# Mutating an antibody Fv against ribosomal protein uS17

The target is bacterial small ribosomal subunit protein uS17.

Target sequence: MKRLVKERVGKVIQNKMSKTVVVAVERRAMDPKAKKYIKKVTHFKVHDEKSQCKPGDQVEIFECKPISKEKRWSVRKILSQGAAA

Starting Fv, numbered sequentially along each chain: VH: EVQLQESGPSLVKPSQTLSLTCSVTGDSEPGDDDSWIRKFPGNKLEYMGYIYGDGETGYHPSLKSRISITRDTSKNQHYLQLSSVTTEDTATYYCANLFGDYWGEGTLVTVSA VL: DIVLTQSPATLSVTPGDSVSLSCRASQSVDNSLHWYQQKSHESPRLLIKYAKFRESGIPSRFSGSGSGTDFTLSINSVETEDFGMYFCQQNDYFPKTFGGGTKLEIK

In silico complex, binder last:
Amino acid sequence: MKRLVKERVGKVIQNKMSKTVVVAVERRAMDPKAKKYIKKVTHFKVHDEKSQCKPGDQVEIFECKPISKEKRWSVRKILSQGAAA
Amino acid sequence: EVQLQESGPSLVKPSQTLSLTCSVTGDSEPGDDDSWIRKFPGNKLEYMGYIYGDGETGYHPSLKSRISITRDTSKNQHYLQLSSVTTEDTATYYCANLFGDYWGEGTLVTVSA
Amino acid sequence: DIVLTQSPATLSVTPGDSVSLSCRASQSVDNSLHWYQQKSHESPRLLIKYAKFRESGIPSRFSGSGSGTDFTLSINSVETEDFGMYFCQQNDYFPKTFGGGTKLEIK
């Protein structure tokens, strides 16, 4: 079983909560049965300590110790700002 | 800005343990994560392993029996130990943060009798 | 381990030329491919993260593209300060691995 690295890039889709954003992470993977690439999108609740992220931003996130039951990821850095602001 | 600096002996004898320290300084809050990379003669880079901010480590499988990455967060220092070295461990050793945007200047370690 | 194959091994160019450096992965690494520059007697310098995101302070003449297994670093109008080694690095699966490098040298 391959072990994935605990760092991802994703797009912020919601910033409604204090110090928490929702980040959509896309991954293209080969579907072994269909033998073609498919997109899989996972939404993560991600800690944003500085409340700096806005919807549309592309961000680097990393897996950390659970901050809460559902929050195991934190924002590392904004890689590009979204145009939607 | 975060600055990293490797320190330790430049010459180690075969069968000994190579021990290096990465010291973290700067005017920004440093992370508690660290990684170690080495460059062999001939420009080959090897990612040796890492330690996350929570203390979890990951080691290259070829080094797993010989490598230890630890830290002292009160000193902002991280440590590499590589046991049972041979001349094939001669390389320039770098520490870097986990994300690769801060690197030390590197230290050449020669393993020779 | 995921093997990254960089080509060509050496590029000899005149300042002002535009070049493309190739990195091919032995299996898909999605977009988790980073590019580093290393000049003589210096540590590696991060240029591009996640195939296309230029690091702060990196000149716009550097750009990256690709996903899956095939990645390209492009340098438009090479300047004298750009000569040195270029490495790709995959950051998708453990262990993290580097390519063998491309040397960019003056013709």

Every structure and binding effect described here is predicted by computation, not measured.

## Heavy glycine 58 to arginine and phenylalanine 99 to glutamine; light aspartate 30 to phenylalanine and tyrosine 93 to phenylalanine

Problem: Heavy Gly58 grazes target Arg3, and heavy Phe99 packs against target Glu7, Glu60, Phe62 and Arg76. Light Asp30 forms a salt bridge with target Arg27, to which light Tyr93 hydrogen-bonds while touching target Lys2 and Leu4. How does this variant compare with the starting design, the first incumbent?

Solution: Predicted binding is far weaker, and no reliable complex emerges. Losing both aromatic packing and polar bonds may be responsible, but the mutations cannot be judged separately.

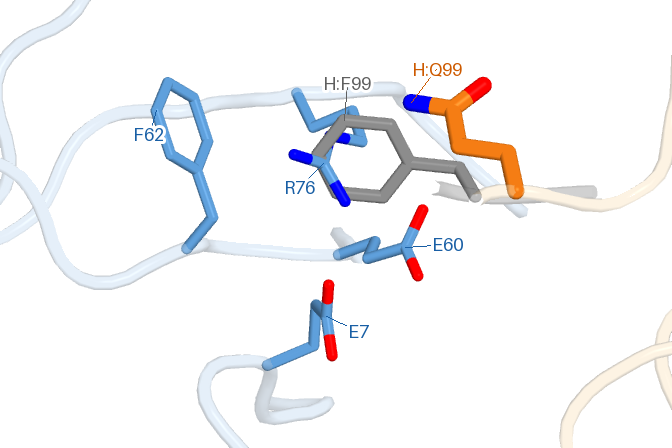
Heavy phenylalanine 99 to glutamine near target Glu7, Glu60, Phe62 and Arg76, with the old side chain gray, the new one orange and target residues blue. Dashes in these pictures mark polar contacts in a single prediction; the text follows the consensus of the predictions, so the two can differ.

## Heavy leucine 98 to phenylalanine

Problem: Heavy Leu98, in CDR-H3, rests against target Glu7. What does an aromatic ring do here?

Solution: It is expected to enhance affinity, and this variant becomes the incumbent. Heavy Phe98 packs against target Leu4 and Lys6, probably because a flat ring suits their aliphatic carbons. Heavy Tyr50 also reaches target Lys6, heavy Tyr52 hydrogen-bonds to the backbone of target Glu63, and light Ile2 meets target Met1. Some contacts disappear, including the salt bridge from light Asp30 to target Arg27.

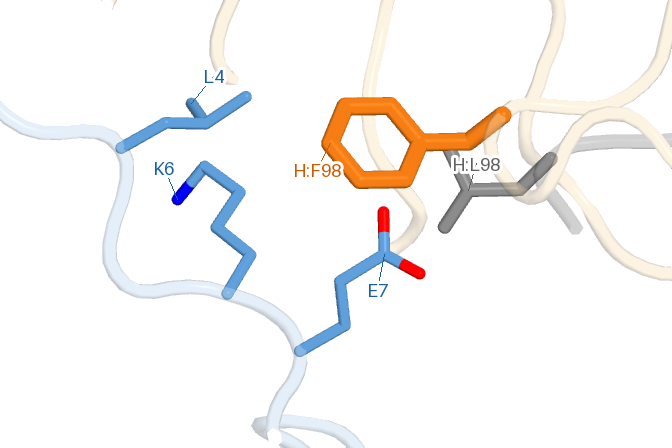
Heavy leucine 98 to phenylalanine, with target Leu4, Lys6 and Glu7.

## Heavy tyrosine 52 to asparagine

Problem: Heavy Tyr52, in CDR-H2, lies against target Lys6 and Glu63 and hydrogen-bonds to their backbones. Can a small amide do this job?

Solution: The result is a large predicted loss. Heavy Asn52 only brushes target Lys6, and heavy Tyr50 loses its packing there. Asparagine is polar but apparently lacks the necessary reach and surface.

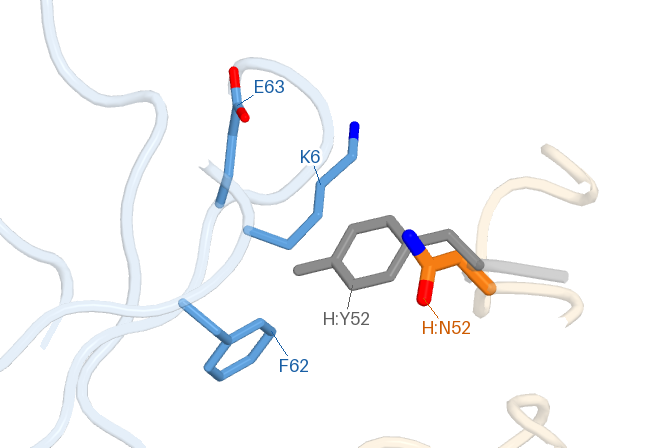
Heavy tyrosine 52 to asparagine, with target Lys6, Phe62 and Glu63.

## Heavy aspartate 33 to asparagine and aspartate 54 to arginine; light glutamate 55 to methionine and lysine 96 to leucine

Problem: Neither heavy aspartate has a lasting target contact. Light Glu55 pairs with target Lys77, and light Lys96 touches target Leu4. What follows from changing these charges?

Solution: The variant is far inferior by the score, and its placement is uncertain. Removing acids and adding an arginine plausibly suits this basic target poorly, though no mutation is isolated.

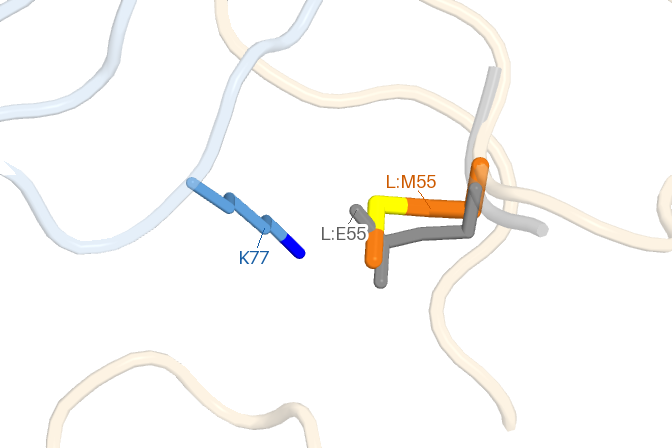
Light glutamate 55 to methionine, overlaid on the incumbent's pose, with target Lys77.

## Heavy aspartate 101 to tryptophan; light serine 28 to threonine, phenylalanine 53 to tryptophan and phenylalanine 94 to tyrosine

Problem: Heavy Asp101 forms salt bridges with target Arg76 and Lys77. Light Ser28 skims target Arg28 and Tyr37, light Phe53 covers target Gln58, Leu79 and Ser80, and light Phe94 shares a backbone hydrogen bond with target Lys2. How do larger side chains fare?

Solution: Together they are predicted to be severely damaging, leaving no dependable binding mode. The lost salt bridges and added bulk are both possible causes.

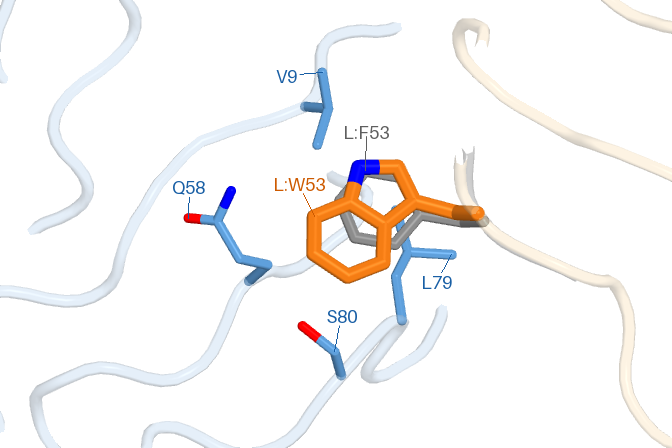
Light phenylalanine 53 to tryptophan, overlaid on the incumbent's pose, with target Val9, Gln58, Leu79 and Ser80.

## Heavy serine 28 to proline

Problem: Heavy Ser28, in CDR-H1, makes no persistent contact with the target. Does a more rigid residue matter?

Solution: Proline is predicted to be tolerated, with about the same score, so the incumbent stays. It too remains clear of the target, which probably explains the indifference.

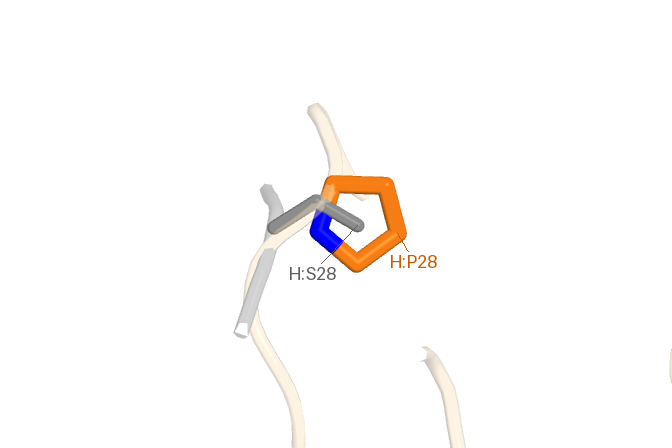
Heavy serine 28 to proline, with no target residue near enough to draw.

## Light tyrosine 93 to tryptophan

Problem: Light Tyr93, in CDR-L3, now packs against target Met1 and Arg3. What does a broader ring change?

Solution: Predicted binding is essentially unchanged, and the mutation is not kept. Light Trp93 retains both contacts and adds target Lys2. Either ring seems adequate beside the target's N-terminus.

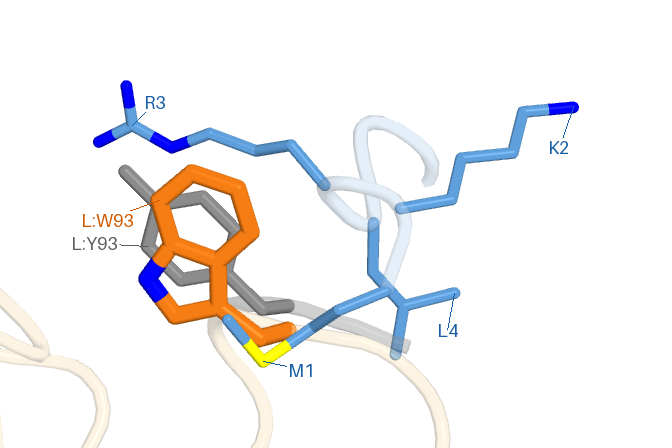
Light tyrosine 93 to tryptophan, with target Met1, Lys2, Arg3 and Leu4.

## Heavy phenylalanine 98 to tryptophan

Problem: Heavy Phe98 sits against target Leu4 and Lys6. What happens when this ring grows?

Solution: Tryptophan is expected to reduce affinity sharply. No credible complex is predicted, suggesting that the space fitting phenylalanine cannot hold a double ring.

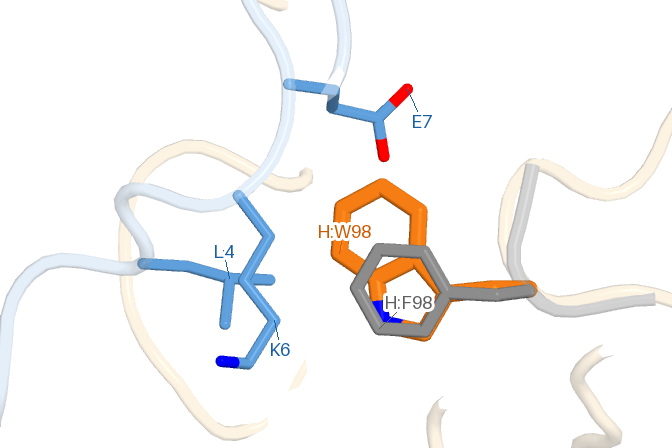
Heavy phenylalanine 98 to tryptophan, overlaid on the incumbent's pose, with target Leu4, Lys6 and Glu7.

## Heavy glutamate 29 to isoleucine and proline 30 to aspartate; light serine 32 to tyrosine and asparagine 91 to arginine

Problem: Heavy Glu29, heavy Pro30 and light Ser32 lack stable target contacts, while light Asn91 hydrogen-bonds to target Glu7. What is the combined effect?

Solution: It is a predicted gain, and all four mutations enter the new incumbent. Light Tyr32 packs against target Arg8 and Val9 and hydrogen-bonds to the latter's backbone, while light Arg91 forms a salt bridge with target Glu7. Heavy Asp30 just reaches target Arg76, and heavy Ile29 stays clear. Meanwhile, light Tyr50 leaves target Arg8, and light Lys49 loses a salt bridge to target Glu7 and nears the like-charged target Lys77. The new light-chain contacts probably outweigh these costs, but individual credit cannot be assigned.

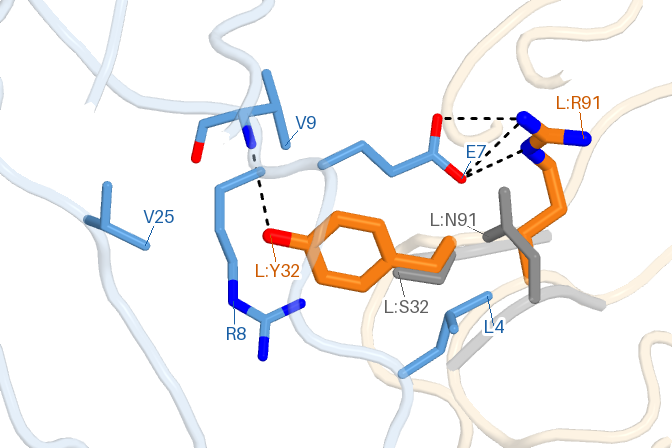
Light serine 32 to tyrosine and asparagine 91 to arginine, with target Glu7, Arg8 and Val9.

## Heavy aspartate 101 to tyrosine and tyrosine 102 to lysine; light aspartate 30 to glycine and tyrosine 50 to histidine

Problem: Heavy Asp101 pairs with target Arg76 and Lys77, heavy Tyr102 grazes that arginine, and light Asp30 now pairs with target Arg3. Light Tyr50 hydrogen-bonds to target Glu7 and Glu60 and also packs against target Val9 and Leu79. How does the variant rank?

Solution: It is far inferior by the score, with no trustworthy docking. Removing salt bridges, adding a lysine near target Arg76 and shrinking a well-connected ring could each contribute.

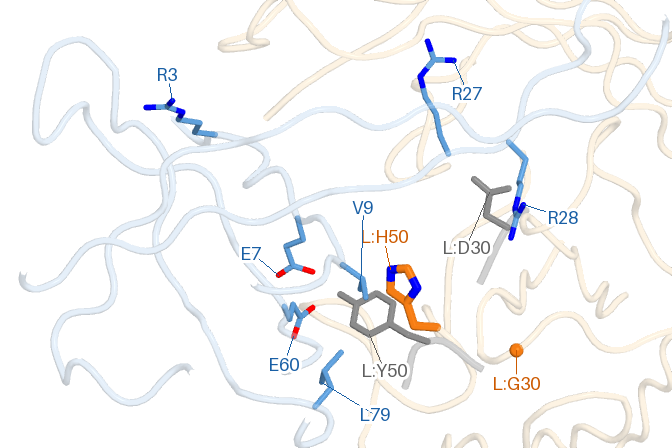
Light tyrosine 50 to histidine and aspartate 30 to glycine, with target Arg3, Glu7, Val9, Glu60 and Leu79.

## Light tyrosine 32 to glutamine, aspartate 92 to isoleucine, tyrosine 93 to glutamate and lysine 96 to tyrosine

Problem: Light Tyr32 covers target Arg8 and Val9. Light Asp92 has a salt bridge to target Arg3 and a backbone bond to target Leu4. Light Tyr93 touches target Met1 and hydrogen-bonds to target Arg3, and light Lys96 meets target Leu4. How do the replacements compare?

Solution: Predicted binding is weaker. Light Gln32 hydrogen-bonds to the backbone of target Glu7 and light Glu93 touches target Lys2, but light Ile92 only skims target Leu4 and Val5, and light Tyr96 finds no lasting partner. Although light Lys49 regains its bridge to target Glu7, the looser hold on the N-terminus and the lost aromatic packing probably matter more.

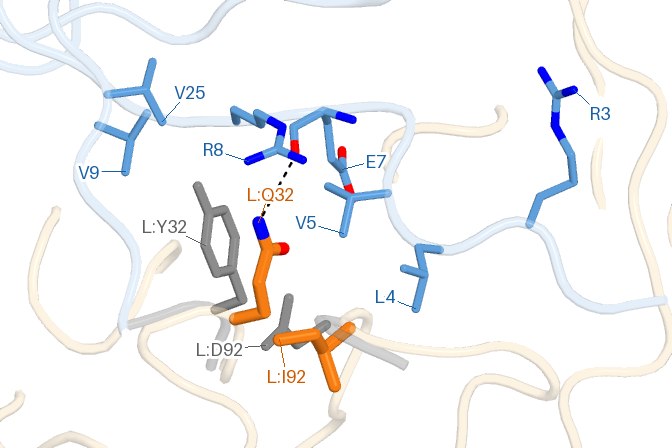
Light tyrosine 32 to glutamine and aspartate 92 to isoleucine, with target Arg3, Leu4, Val5, Glu7, Arg8 and Val9.

## Heavy tyrosine 52 to histidine

Problem: Heavy Tyr52 packs against target Lys6 and Glu63, hydrogen-bonding to the latter's backbone. Can another polar ring substitute?

Solution: Histidine is expected to reduce affinity. It keeps the packing against target Lys6 but misses target Glu63, presumably because it is shorter.

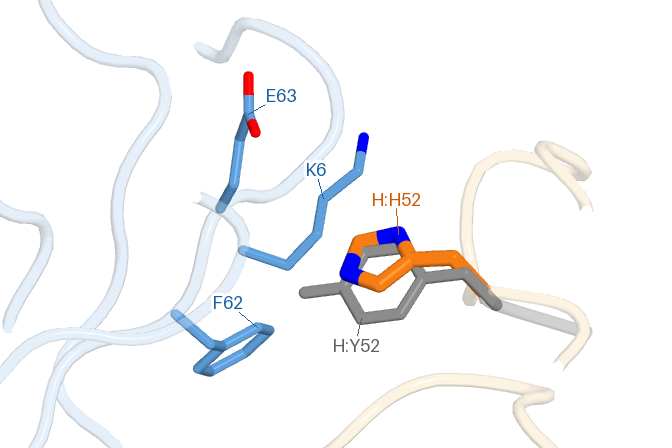
Heavy tyrosine 52 to histidine, with target Lys6, Phe62 and Glu63.

## Heavy tyrosine 52 to alanine

Problem: Heavy Tyr52 still spans target Lys6 and Glu63. What if only a methyl group remains?

Solution: A large predicted loss follows. Heavy Ala52 touches target Lys6, and heavy Asp54 gains a salt bridge to that lysine, yet the link to target Glu63 is gone. Alongside asparagine and histidine, this suggests that a ring helps and that tyrosine's reach helps further.

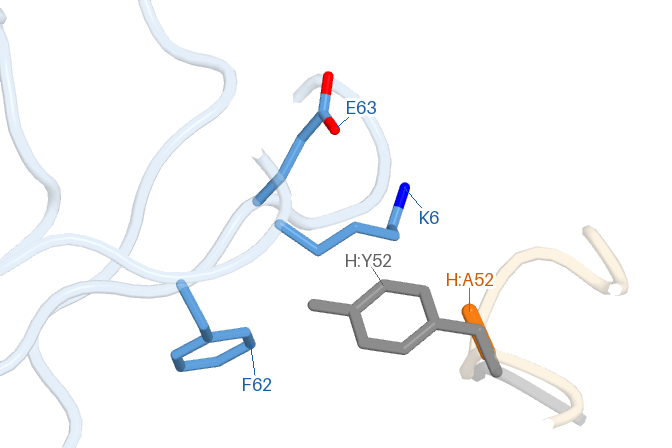
Heavy tyrosine 52 to alanine, with target Lys6, Phe62 and Glu63.

## Heavy phenylalanine 98 to valine

Problem: In the incumbent, heavy Phe98 leans on target Lys6. How does a small, branched hydrophobe compare?

Solution: Valine is predicted to be damaging. It merely brushes target Glu7, and heavy Tyr52 loses hold of target Glu63. Fit seems decisive: leucine and valine apparently underfill a space that tryptophan overfills.

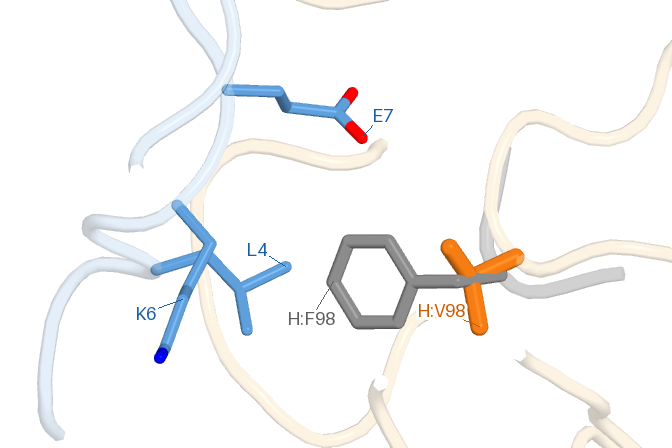
Heavy phenylalanine 98 to valine, with target Leu4, Lys6 and Glu7.

## Heavy tyrosine 50 to glycine and tyrosine 102 to proline; light glutamine 27 to methionine and tyrosine 32 to phenylalanine

Problem: Heavy Tyr50 packs against target Lys6, while heavy Tyr102 and light Gln27 graze target Arg76 and Met1, respectively. Light Tyr32 covers target Arg8 and Val9, hydrogen-bonding to the valine's backbone. What do these mutations do together?

Solution: Predicted binding is much weaker, and the complex cannot be modelled reliably. Glycine removes a ring, proline may distort CDR-H3, and phenylalanine lacks tyrosine's hydroxyl, but their effects cannot be separated.

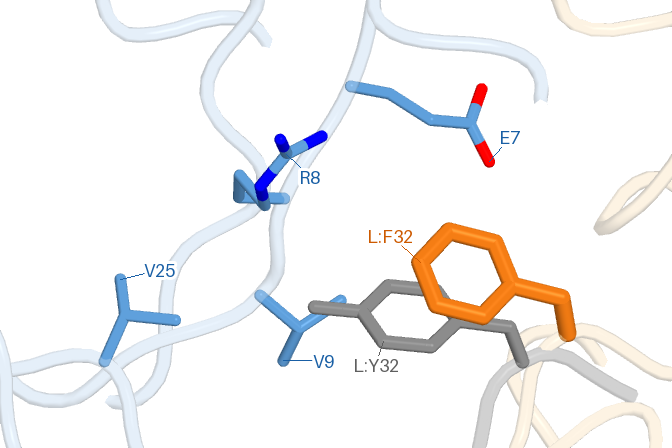
Light tyrosine 32 to phenylalanine, with target Glu7, Arg8, Val9 and Val25.

## Heavy glutamate 56 to aspartate

Problem: Heavy Glu56, in CDR-H2, forms a salt bridge with target Lys6. Does the acid's length matter?

Solution: The shorter acid is predicted to be tolerated, scoring about level, and the incumbent stands. Heavy Asp56 keeps the bridge and packs against the lysine, whose flexibility probably accommodates either length.

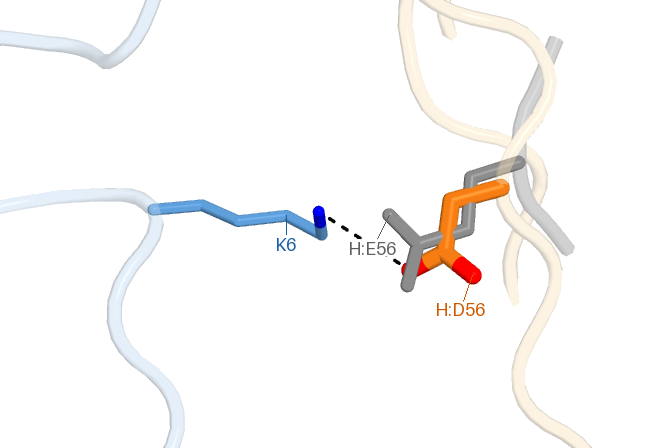
Heavy glutamate 56 to aspartate, with target Lys6.

## What the target wants

The best design combines heavy leucine 98 to phenylalanine, glutamate 29 to isoleucine and proline 30 to aspartate with light serine 32 to tyrosine and asparagine 91 to arginine. It is far superior to the start by the score, and its interface is predicted with confidence.

Final sequence: VH: EVQLQESGPSLVKPSQTLSLTCSVTGDSIDGDDDSWIRKFPGNKLEYMGYIYGDGETGYHPSLKSRISITRDTSKNQHYLQLSSVTTEDTATYYCANFFGDYWGEGTLVTVSA VL: DIVLTQSPATLSVTPGDSVSLSCRASQSVDNYLHWYQQKSHESPRLLIKYAKFRESGIPSRFSGSGSGTDFTLSINSVETEDFGMYFCQQRDYFPKTFGGGTKLEIK

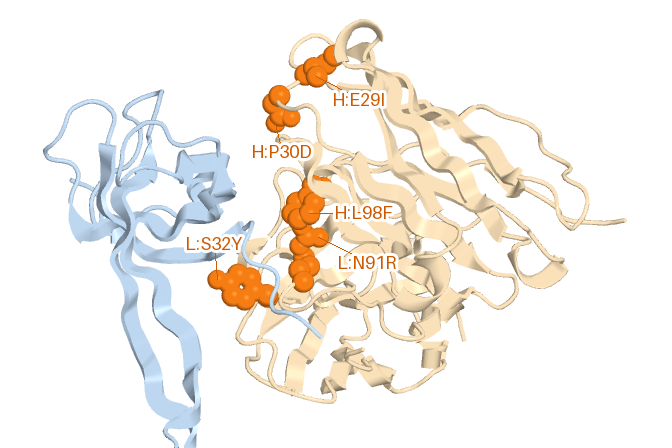
The whole final complex, with the target pale blue, the binder pale orange and side chains that differ from the start as orange spheres.

The predictions most clearly favor phenylalanine at heavy 98, against target Lys6, and tyrosine at heavy 52, reaching from that lysine to target Glu63. Either acid serves at heavy 56, and either tyrosine or tryptophan at light 93.

Other preferences rest on modelled contacts and combined mutations. Aromatic rings at heavy 50 and 99 and light 32, 50 and 53 cover target Lys6 to Val9, Glu60, Phe62 and Leu79. Acids at heavy 101 and light 55 meet the basic patch of target Arg76 and Lys77, while those at light 30 and 92 hold target Arg3. Light Arg91 and Lys49 complement target Glu7 and Glu60, and the CDR-L3 backbone pairs with the target's N-terminal segment.

The predictions argue against shortening heavy 52, making heavy 98 larger or smaller, and combining mutations that strip away paired acids or contacting rings.